Designing a minibinder for a multi-ubiquitin domain-containing protein

The starting design is an 86-residue helical minibinder that lays its first and third helices against strands and loops of the target, a multi-ubiquitin domain-containing protein. All structures and binding effects here are computed predictions, not experimental measurements.

Target: MNTPDNNQSTSSEAPGQTKEVEIFVNSRSKTATGKEISYTDVVKLAFADAFQNPNTVYTVTYTYGEANKPGGSMVDGDTVKLKKGMHFNVAFTTRS

Starting design: SNEDEEKAKKLVRRLLILIGEAFEAVNKPPSRRILRRILSLLRKIEEVAEKLKKYPERRGQVEYGEMFIKIIEKQVRIIEEKIRQQ

Here is the predicted structure of the unmutated complex.
Amino acid sequence: MNTPDNNQSTSSEAPGQTKEVEIFVNSRSKTATGKEISYTDVVKLAFADAFQNPNTVYTVTYTYGEANKPGGSMVDGDTVKLKKGMHFNVAFTTRS
Amino acid sequence: SNEDEEKAKKLVRRLLILIGEAFEAVNKPPSRRILRRILSLLRKIEEVAEKLKKYPERRGQVEYGEMFIKIIEKQVRIIEEKIRQQ
């Protein structure tokens, strides 16, 4: 997997090059790496128990913060380009 | 101008904060109290989105705010139904 000094994703560059990006998930600061982030990764950043209950449905939206750029929503299978300062909001609903 | 851009950015920041608070409230257990909080947050989000319409360069962010309003309104209906079933 990774050594302590090279604890980076496979899409990340070697040490000495900036590849970590600060984003916000449900208003909490998170660090993400790579060029893109997936729906699944966003939900896992939001909830430690993500996807453990098959009856739980997740709504994911994102915005580019204060930048003049519209946001959107994500569904399973989606990825979006990772940009510094992105805000993700994740809601869940558990159906009985 | 830079002053108009800064005013628009402050409104966007407020919009993002309110939306985040709405999502946190939606994720709480259903109750009449949380429903009232969500509805209050929705009204504030609508007010901020309306103010943003004064800045044509922010049309995309107005549309984004309107998308969030629809999403939260859908969650309100789900919460109302869960309360009725209690």
């Amino acid at each position: 997997m990774n050594t302590p000094d090279n604890n980076q994703s496979t899409s990340s560059e070697a040490p000495g090059q900036t590849k970590e990006v600060e984003i916000f998930v449900n208003s909490r600061s998170k660090t993400a790496t790579g060029k893109e982030i997936s729906y699944t990764d966003v939900v896992k950043l939001a909830f430690a128990d993500a996807f453990q209950n098959p009856n739980t449905v997740y709504t994911v939206t994102y915005t580019y913060g204060e930048a003049n750029k519209p946001g959107g929503s994500m569904v399973d299978g989606d990825t979006v380009k990772l940009k510094k300062g992105m805000h993700f909001n994740v809601a869940f609903t558990t159906r009985s | 101008s830079n002053e108009d851009e800064e005013k628009a950015k402050k409104l966007v920041r407020r919009l993002l904060i309110l939306i985040g608070e709405a999502f946190e409230a939606v994720n709480k257990p259903p109750s009449r109290r949380i429903l009232r909080r969500i509805l209050s947050l929705l009204r504030k989000i609508e007010e901020v989105a309306e103010k943003l319409k004064k800045y044509p360069e922010r049309r995309g962010q107005v549309e984004y705010g309107e998308m969030f309003i629809k999403i939260i309104e859908k969650q309100v209906r789900i919460i109302e139904e869960k309360i009725r079933q209690q």

On binder helix 1, F23 and N27 meet the target strand spanning N89 to F92, while R13 forms a salt bridge with target E66. On helix 3, binder Y64, M67 and F68 gather around target T61 to T63, and binder Q75, I78 and K82 reach target T93 and T94.

Each design modifies the working design, meaning the best so far, initially the starting one. Residues belong to the binder unless marked as the target's.

1. Q: Is the L16K+E57Y design predicted to bind more strongly? A: No, it appears to bind far more weakly. L16 on helix 1 rests against target T63 and G65, and loop residue E57 hydrogen-bonds through its backbone to target N68. The variant cannot be placed reliably. Burying a charge in place of leucine may be costly, but neither substitution is tested alone.

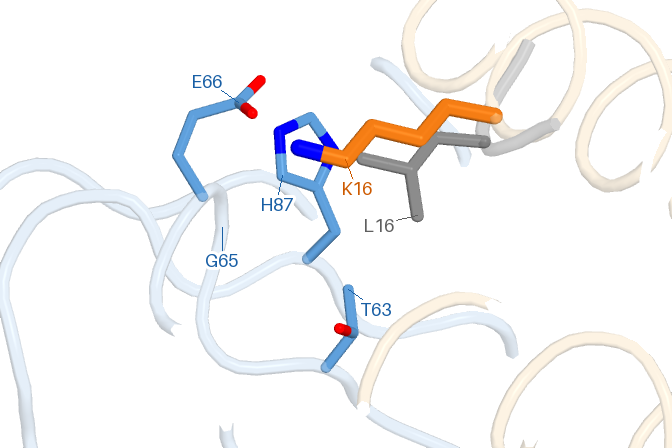
L16K near target T63, G65 and E66, with the old side chain gray, the new one orange and target residues blue. Only one of the repeated predictions is pictured each time, with dashes for its possible hydrogen bonds; the text goes by what most predictions agree on, which may be fewer bonds.

2. Q: Is predicted binding impaired by R58L+M67S? A: Yes, it is impaired. Loop residue R58 bonds to the backbone of target E66 and touches target N68, while M67 on helix 3 covers target T61 and G72. No dependable pose emerges. Losing either the positive charge or methionine's nonpolar bulk could be responsible.

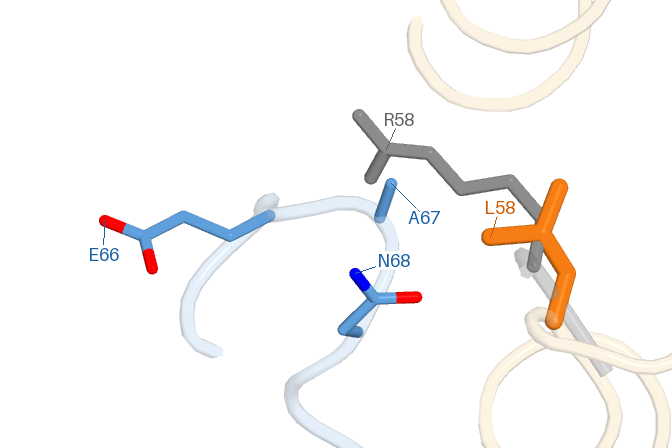
R58L beside target E66, A67 and N68.

3. Q: Would N27I+I71L help or hurt the modelled interaction? A: Hurt. N27 hydrogen-bonds to the backbone of target V90 and F92, which an isoleucine side chain cannot do. I71 on helix 3 only grazes target T59 and T61. The missing amide is a plausible cause, though the new contacts are uncertain.

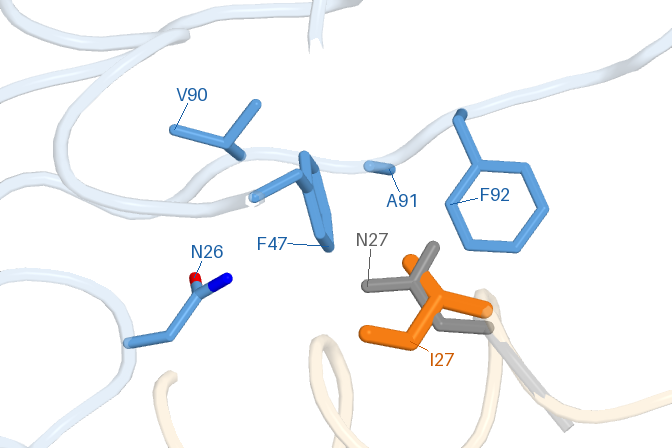
N27I, overlaid on the earlier pose, near target V90, A91 and F92.

4. Q: Could E21K+N27Q boost predicted affinity? A: No, it likely reduces it. E21 on helix 1 has no lasting contact with the target. Glutamine keeps the amide of N27 but adds a carbon, perhaps overshooting the target backbone. Without a trustworthy pose, that remains an inference.

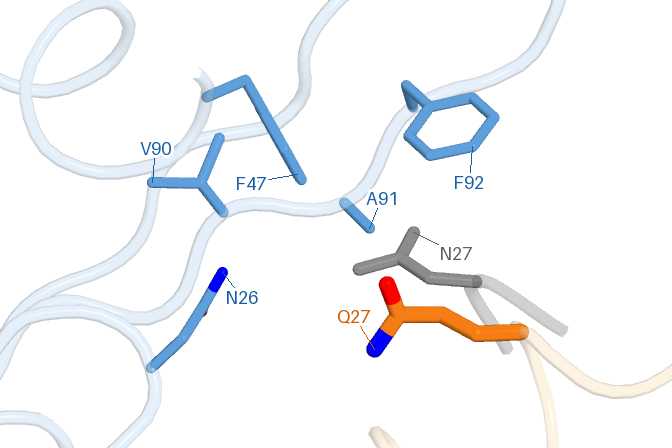
N27Q beside target V90, A91 and F92.

5. Q: Is R58K+Q61Y expected to bind less well than the working design? A: No, about as well. K58 gives up arginine's bond to target E66 and merely brushes target N68. On helix 3, Q61 bonds to the backbone of target A67, whereas Y61 bonds to and lies against both target E66 and A67. L16 also loses target T63. Gains and losses may cancel, and the working design stays unchanged.

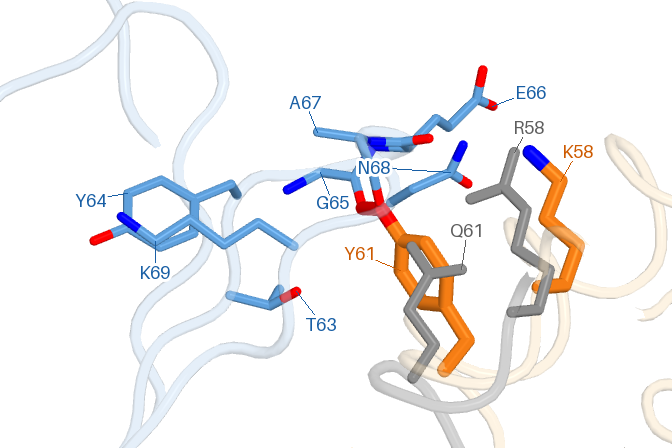
Q61Y and R58K along target residues T63 to K69.

6. Q: Is Q61Y+F68W predicted to strengthen binding? A: No, binding appears much weaker. F68 sits against target T61 and N89, and the variant finds no convincing pose. Since Q61Y is tolerated in design 5, suspicion falls on tryptophan, whose larger ring may not fit against these strands.

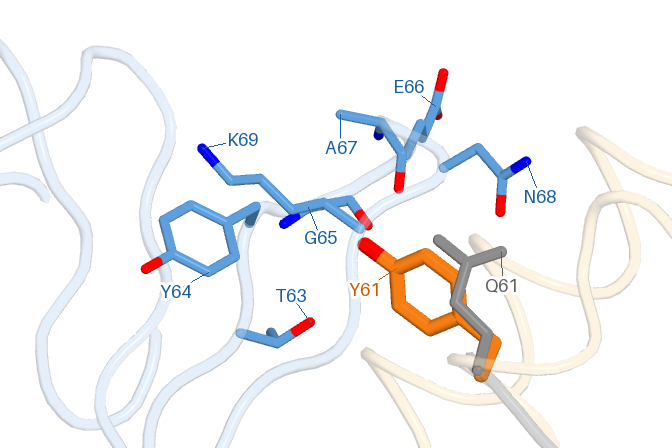
Q61Y, overlaid on the earlier pose, near target G65, E66 and A67.

7. Q: Does R58Q+F68W impair computed binding? A: Yes, severely. Glutamine removes the positive charge near target E66, and tryptophan again enlarges the ring facing target T61 and N89. The new contacts are unresolved. Two large losses sharing F68W suggest crowding, although R58Q may contribute.

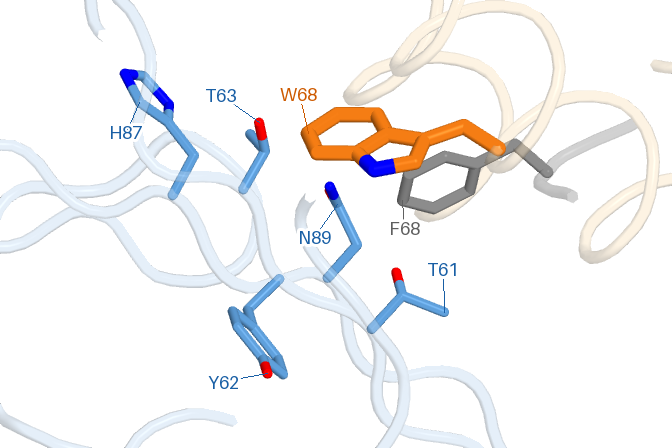
F68W beside target T61, T63 and N89.

8. Q: Would Q61H+Y64F help or hurt predicted binding? A: Help. H61 keeps the bond to the backbone of target A67 and adds one to target G65. F64 sheds tyrosine's bonds to the backbone of target Y62 and T63, yet still touches both and target G71, and now reaches target T61 and G72. Elsewhere, F23 gains target T61 and Q75 bonds to target T59. Ring packing may matter more here than the hydroxyl. Both substitutions enter the working design.

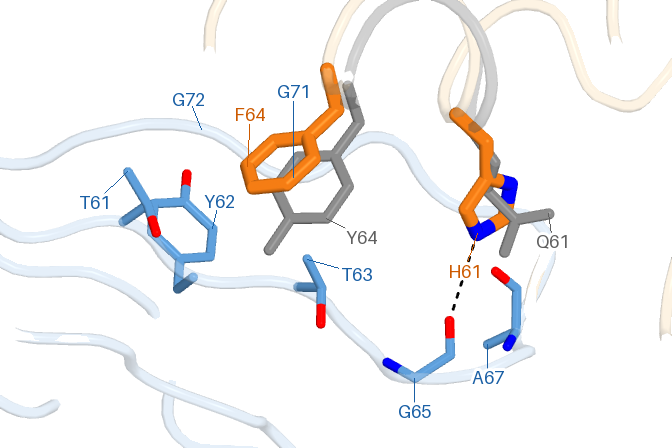
Y64F and Q61H among target T61, T63, G65, A67 and G72.

9. Q: Could N27W+F64Q raise the expected affinity? A: No, it likely lowers it sharply. Tryptophan replaces the small amide bonded to target V90 and F92, while glutamine replaces the ring spread over target T61 to T63, G71 and G72. Either could undo a close fit, and the variant's position is unclear.

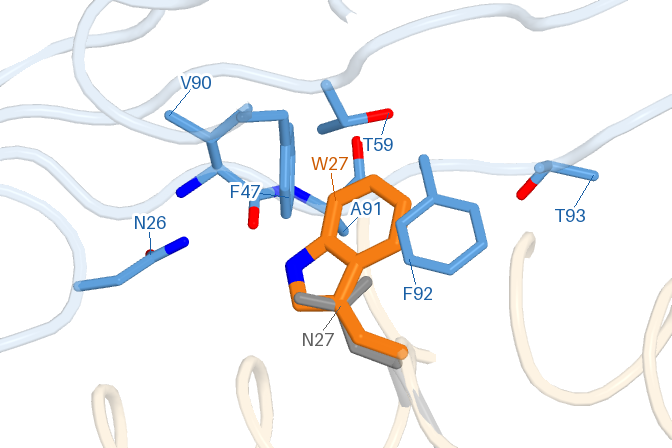
N27W, overlaid on the earlier pose, near target V90, A91 and F92.

10. Q: Does R13Q+F23Q bind less well than the working design in the predictions? A: Yes, less well. Q13 trades the salt bridge with target E66 for a hydrogen bond. Q23 still touches target N89 and A91 and bonds to the backbone of target V90, but loses phenylalanine's packing against target T61 and V90. The new bonds seemingly cannot make up for what is lost.

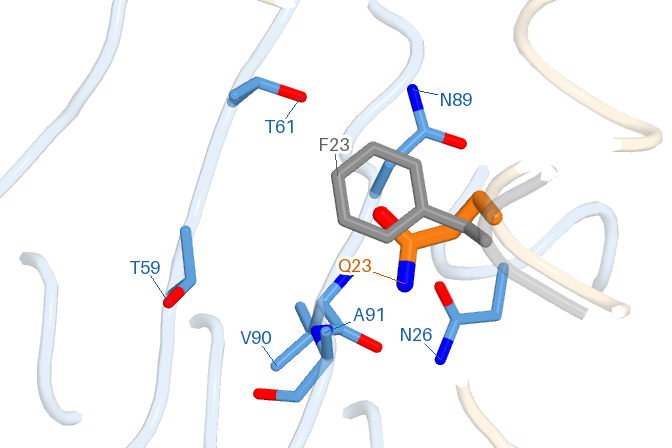
F23Q beside target T61, N89, V90 and A91.

11. Q: Is the L16A+H61I design predicted to bind more tightly? A: No, it appears far weaker. Alanine shortens the side chain that meets target T63 and G65, and isoleucine lacks histidine's means of bonding to target G65 and A67. Both could loosen the hold on this loop, though no reliable pose shows how.

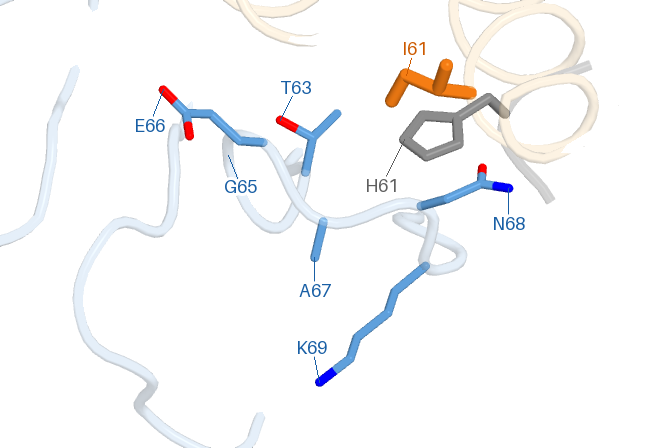
H61I beside target G65, E66 and A67.

12. Q: Is modelled binding impaired by G60Y+M67Y? A: Yes, greatly. G60 on helix 3 just skims target P70, and M67 now lies against target G72 and S73. Two bulky rings may crowd this target loop, but the variant's placement is too uncertain to tell.

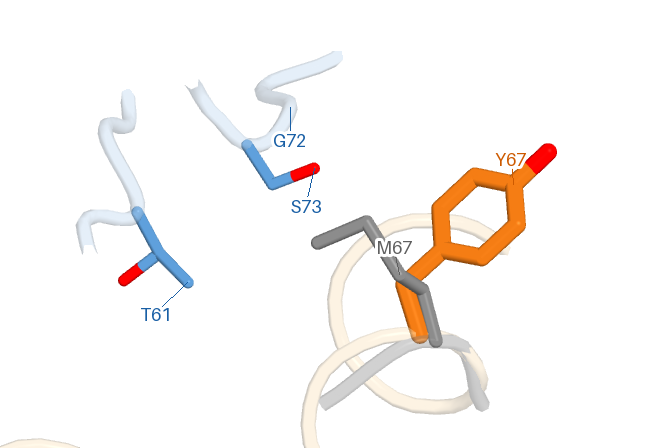
M67Y, overlaid on the earlier pose, near target T61, G72 and S73.

13. Q: Would K9R+R58E help or hurt the predicted interaction? A: Hurt, and badly. K9 on helix 1 hardly meets target E66, and arginine preserves its charge. R58 bonds to that same residue's backbone, so glutamate there could bring two negative charges together. Repulsion is plausible, although no clear pose confirms it.

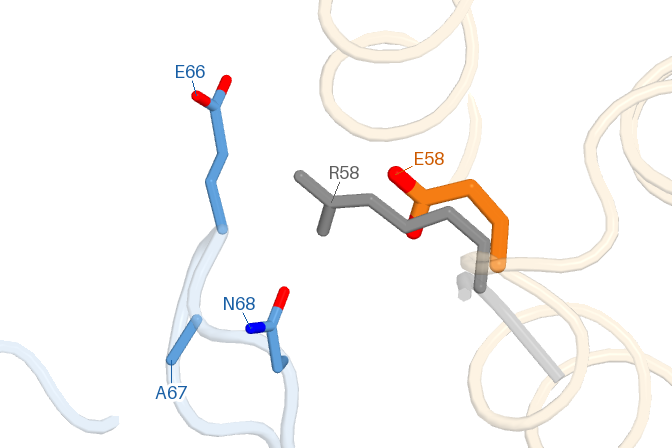
R58E beside target E66, A67 and N68.

14. Q: Could I69V+Q75H boost computed affinity? A: Yes, it likely does. Position 69 on helix 3 has no persistent target contact before or after. Q75 bonds to target T59 and T93, whereas H75 keeps the first bond and packs against target A91 and T93. A flat, polar ring may suit this patch, though I69V could act indirectly. Both are carried forward.

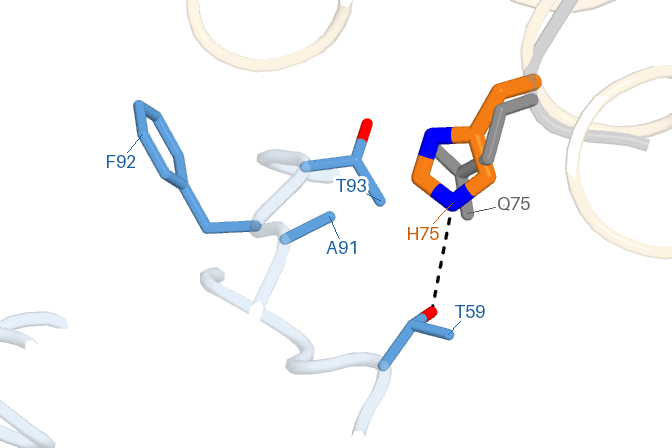
Q75H among target T59, A91, F92 and T93.

15. Q: Is F23Y+V26E expected to bind less well than the working design? A: Yes, far less well. F23 nestles against target T61 and N89 to A91, and its helix 1 neighbour V26 lightly touches target A91. No firm pose results. An added hydroxyl or carboxylate may be hard to bury there.

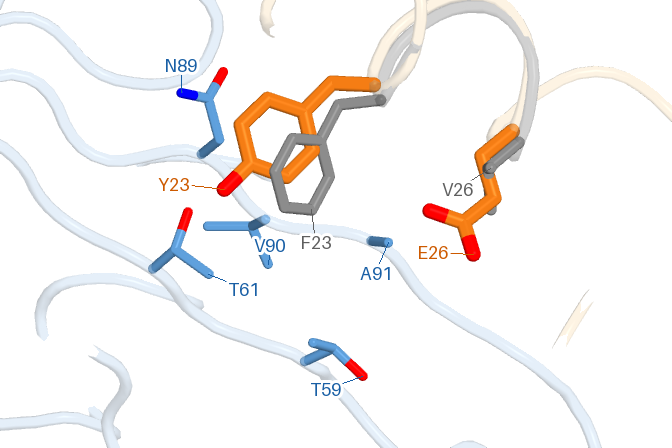
F23Y and V26E, overlaid on the earlier pose, near target T61, N89 and A91.

16. Q: Is the E21K+R58K design predicted to bind more strongly? A: Yes, it appears to bind far more strongly. K21, like E21, makes no steady contact, and K58 loses the bond to target E66, only brushing target N68. R13 loses its salt bridge, and L16 leaves target T63 and G65. Meanwhile, V26 settles onto target A91, and K74 and H75 onto target V57. The binder seems to shift toward the strands, but the substituted residues' own contacts do not explain the gain. Each substitution appears earlier in a pair that brings no benefit, so context probably matters. Both are kept.

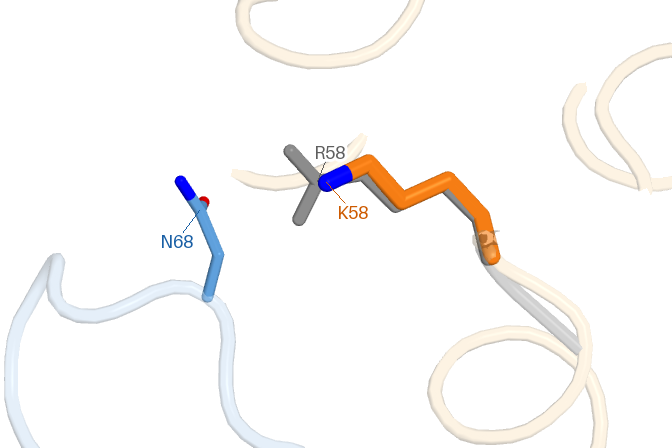
R58K near target N68, with the old binder overlaid on the new pose.

Design 16 is the best overall, carrying E21K+R58K+Q61H+Y64F+I69V+Q75H. It is predicted to bind far better than the start, with a confidently modelled interface.

Final design: SNEDEEKAKKLVRRLLILIGKAFEAVNKPPSRRILRRILSLLRKIEEVAEKLKKYPEKRGHVEFGEMFVKIIEKHVRIIEEKIRQQ

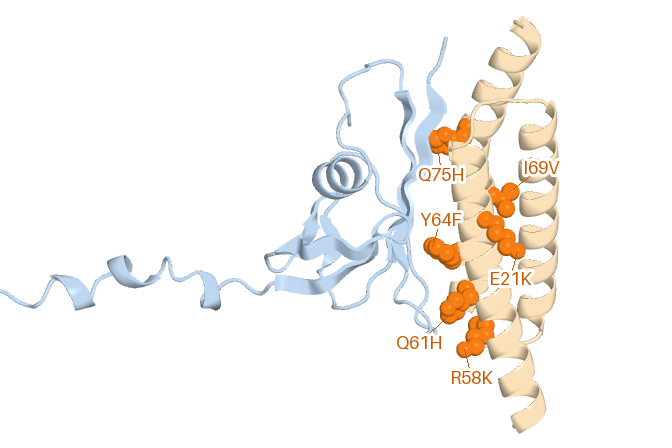
The final complex, with the target pale blue, the binder pale orange and side chains that differ from the start as orange spheres.

What does this target want from a binder? The predictions favor phenylalanines at 23 and 64, the first against target T61 and N89 to A91, the second against target T61, T63, G71 and G72. They also favor compact polar groups: N27 bonding to the backbone of target V90 and F92, H75 bonding to target T59 and T93, and H61 resting on target N68 to P70. Nonpolar V26, M67, I71, I78 and I79 extend the packing, while K74, K82 and Q85 bond to target Y58, T94 and S96, respectively.

The predictions disfavor designs that remove the positive charge at 58, replace N27, put glutamine at 23 or 64, add polarity at 23 and 26, or add bulky rings at 60, 67 or 68. Designs replacing L16 also fare poorly, although its contacts are absent from the final pose. Because every substitution is tested in a pair, these single-position preferences remain inferences.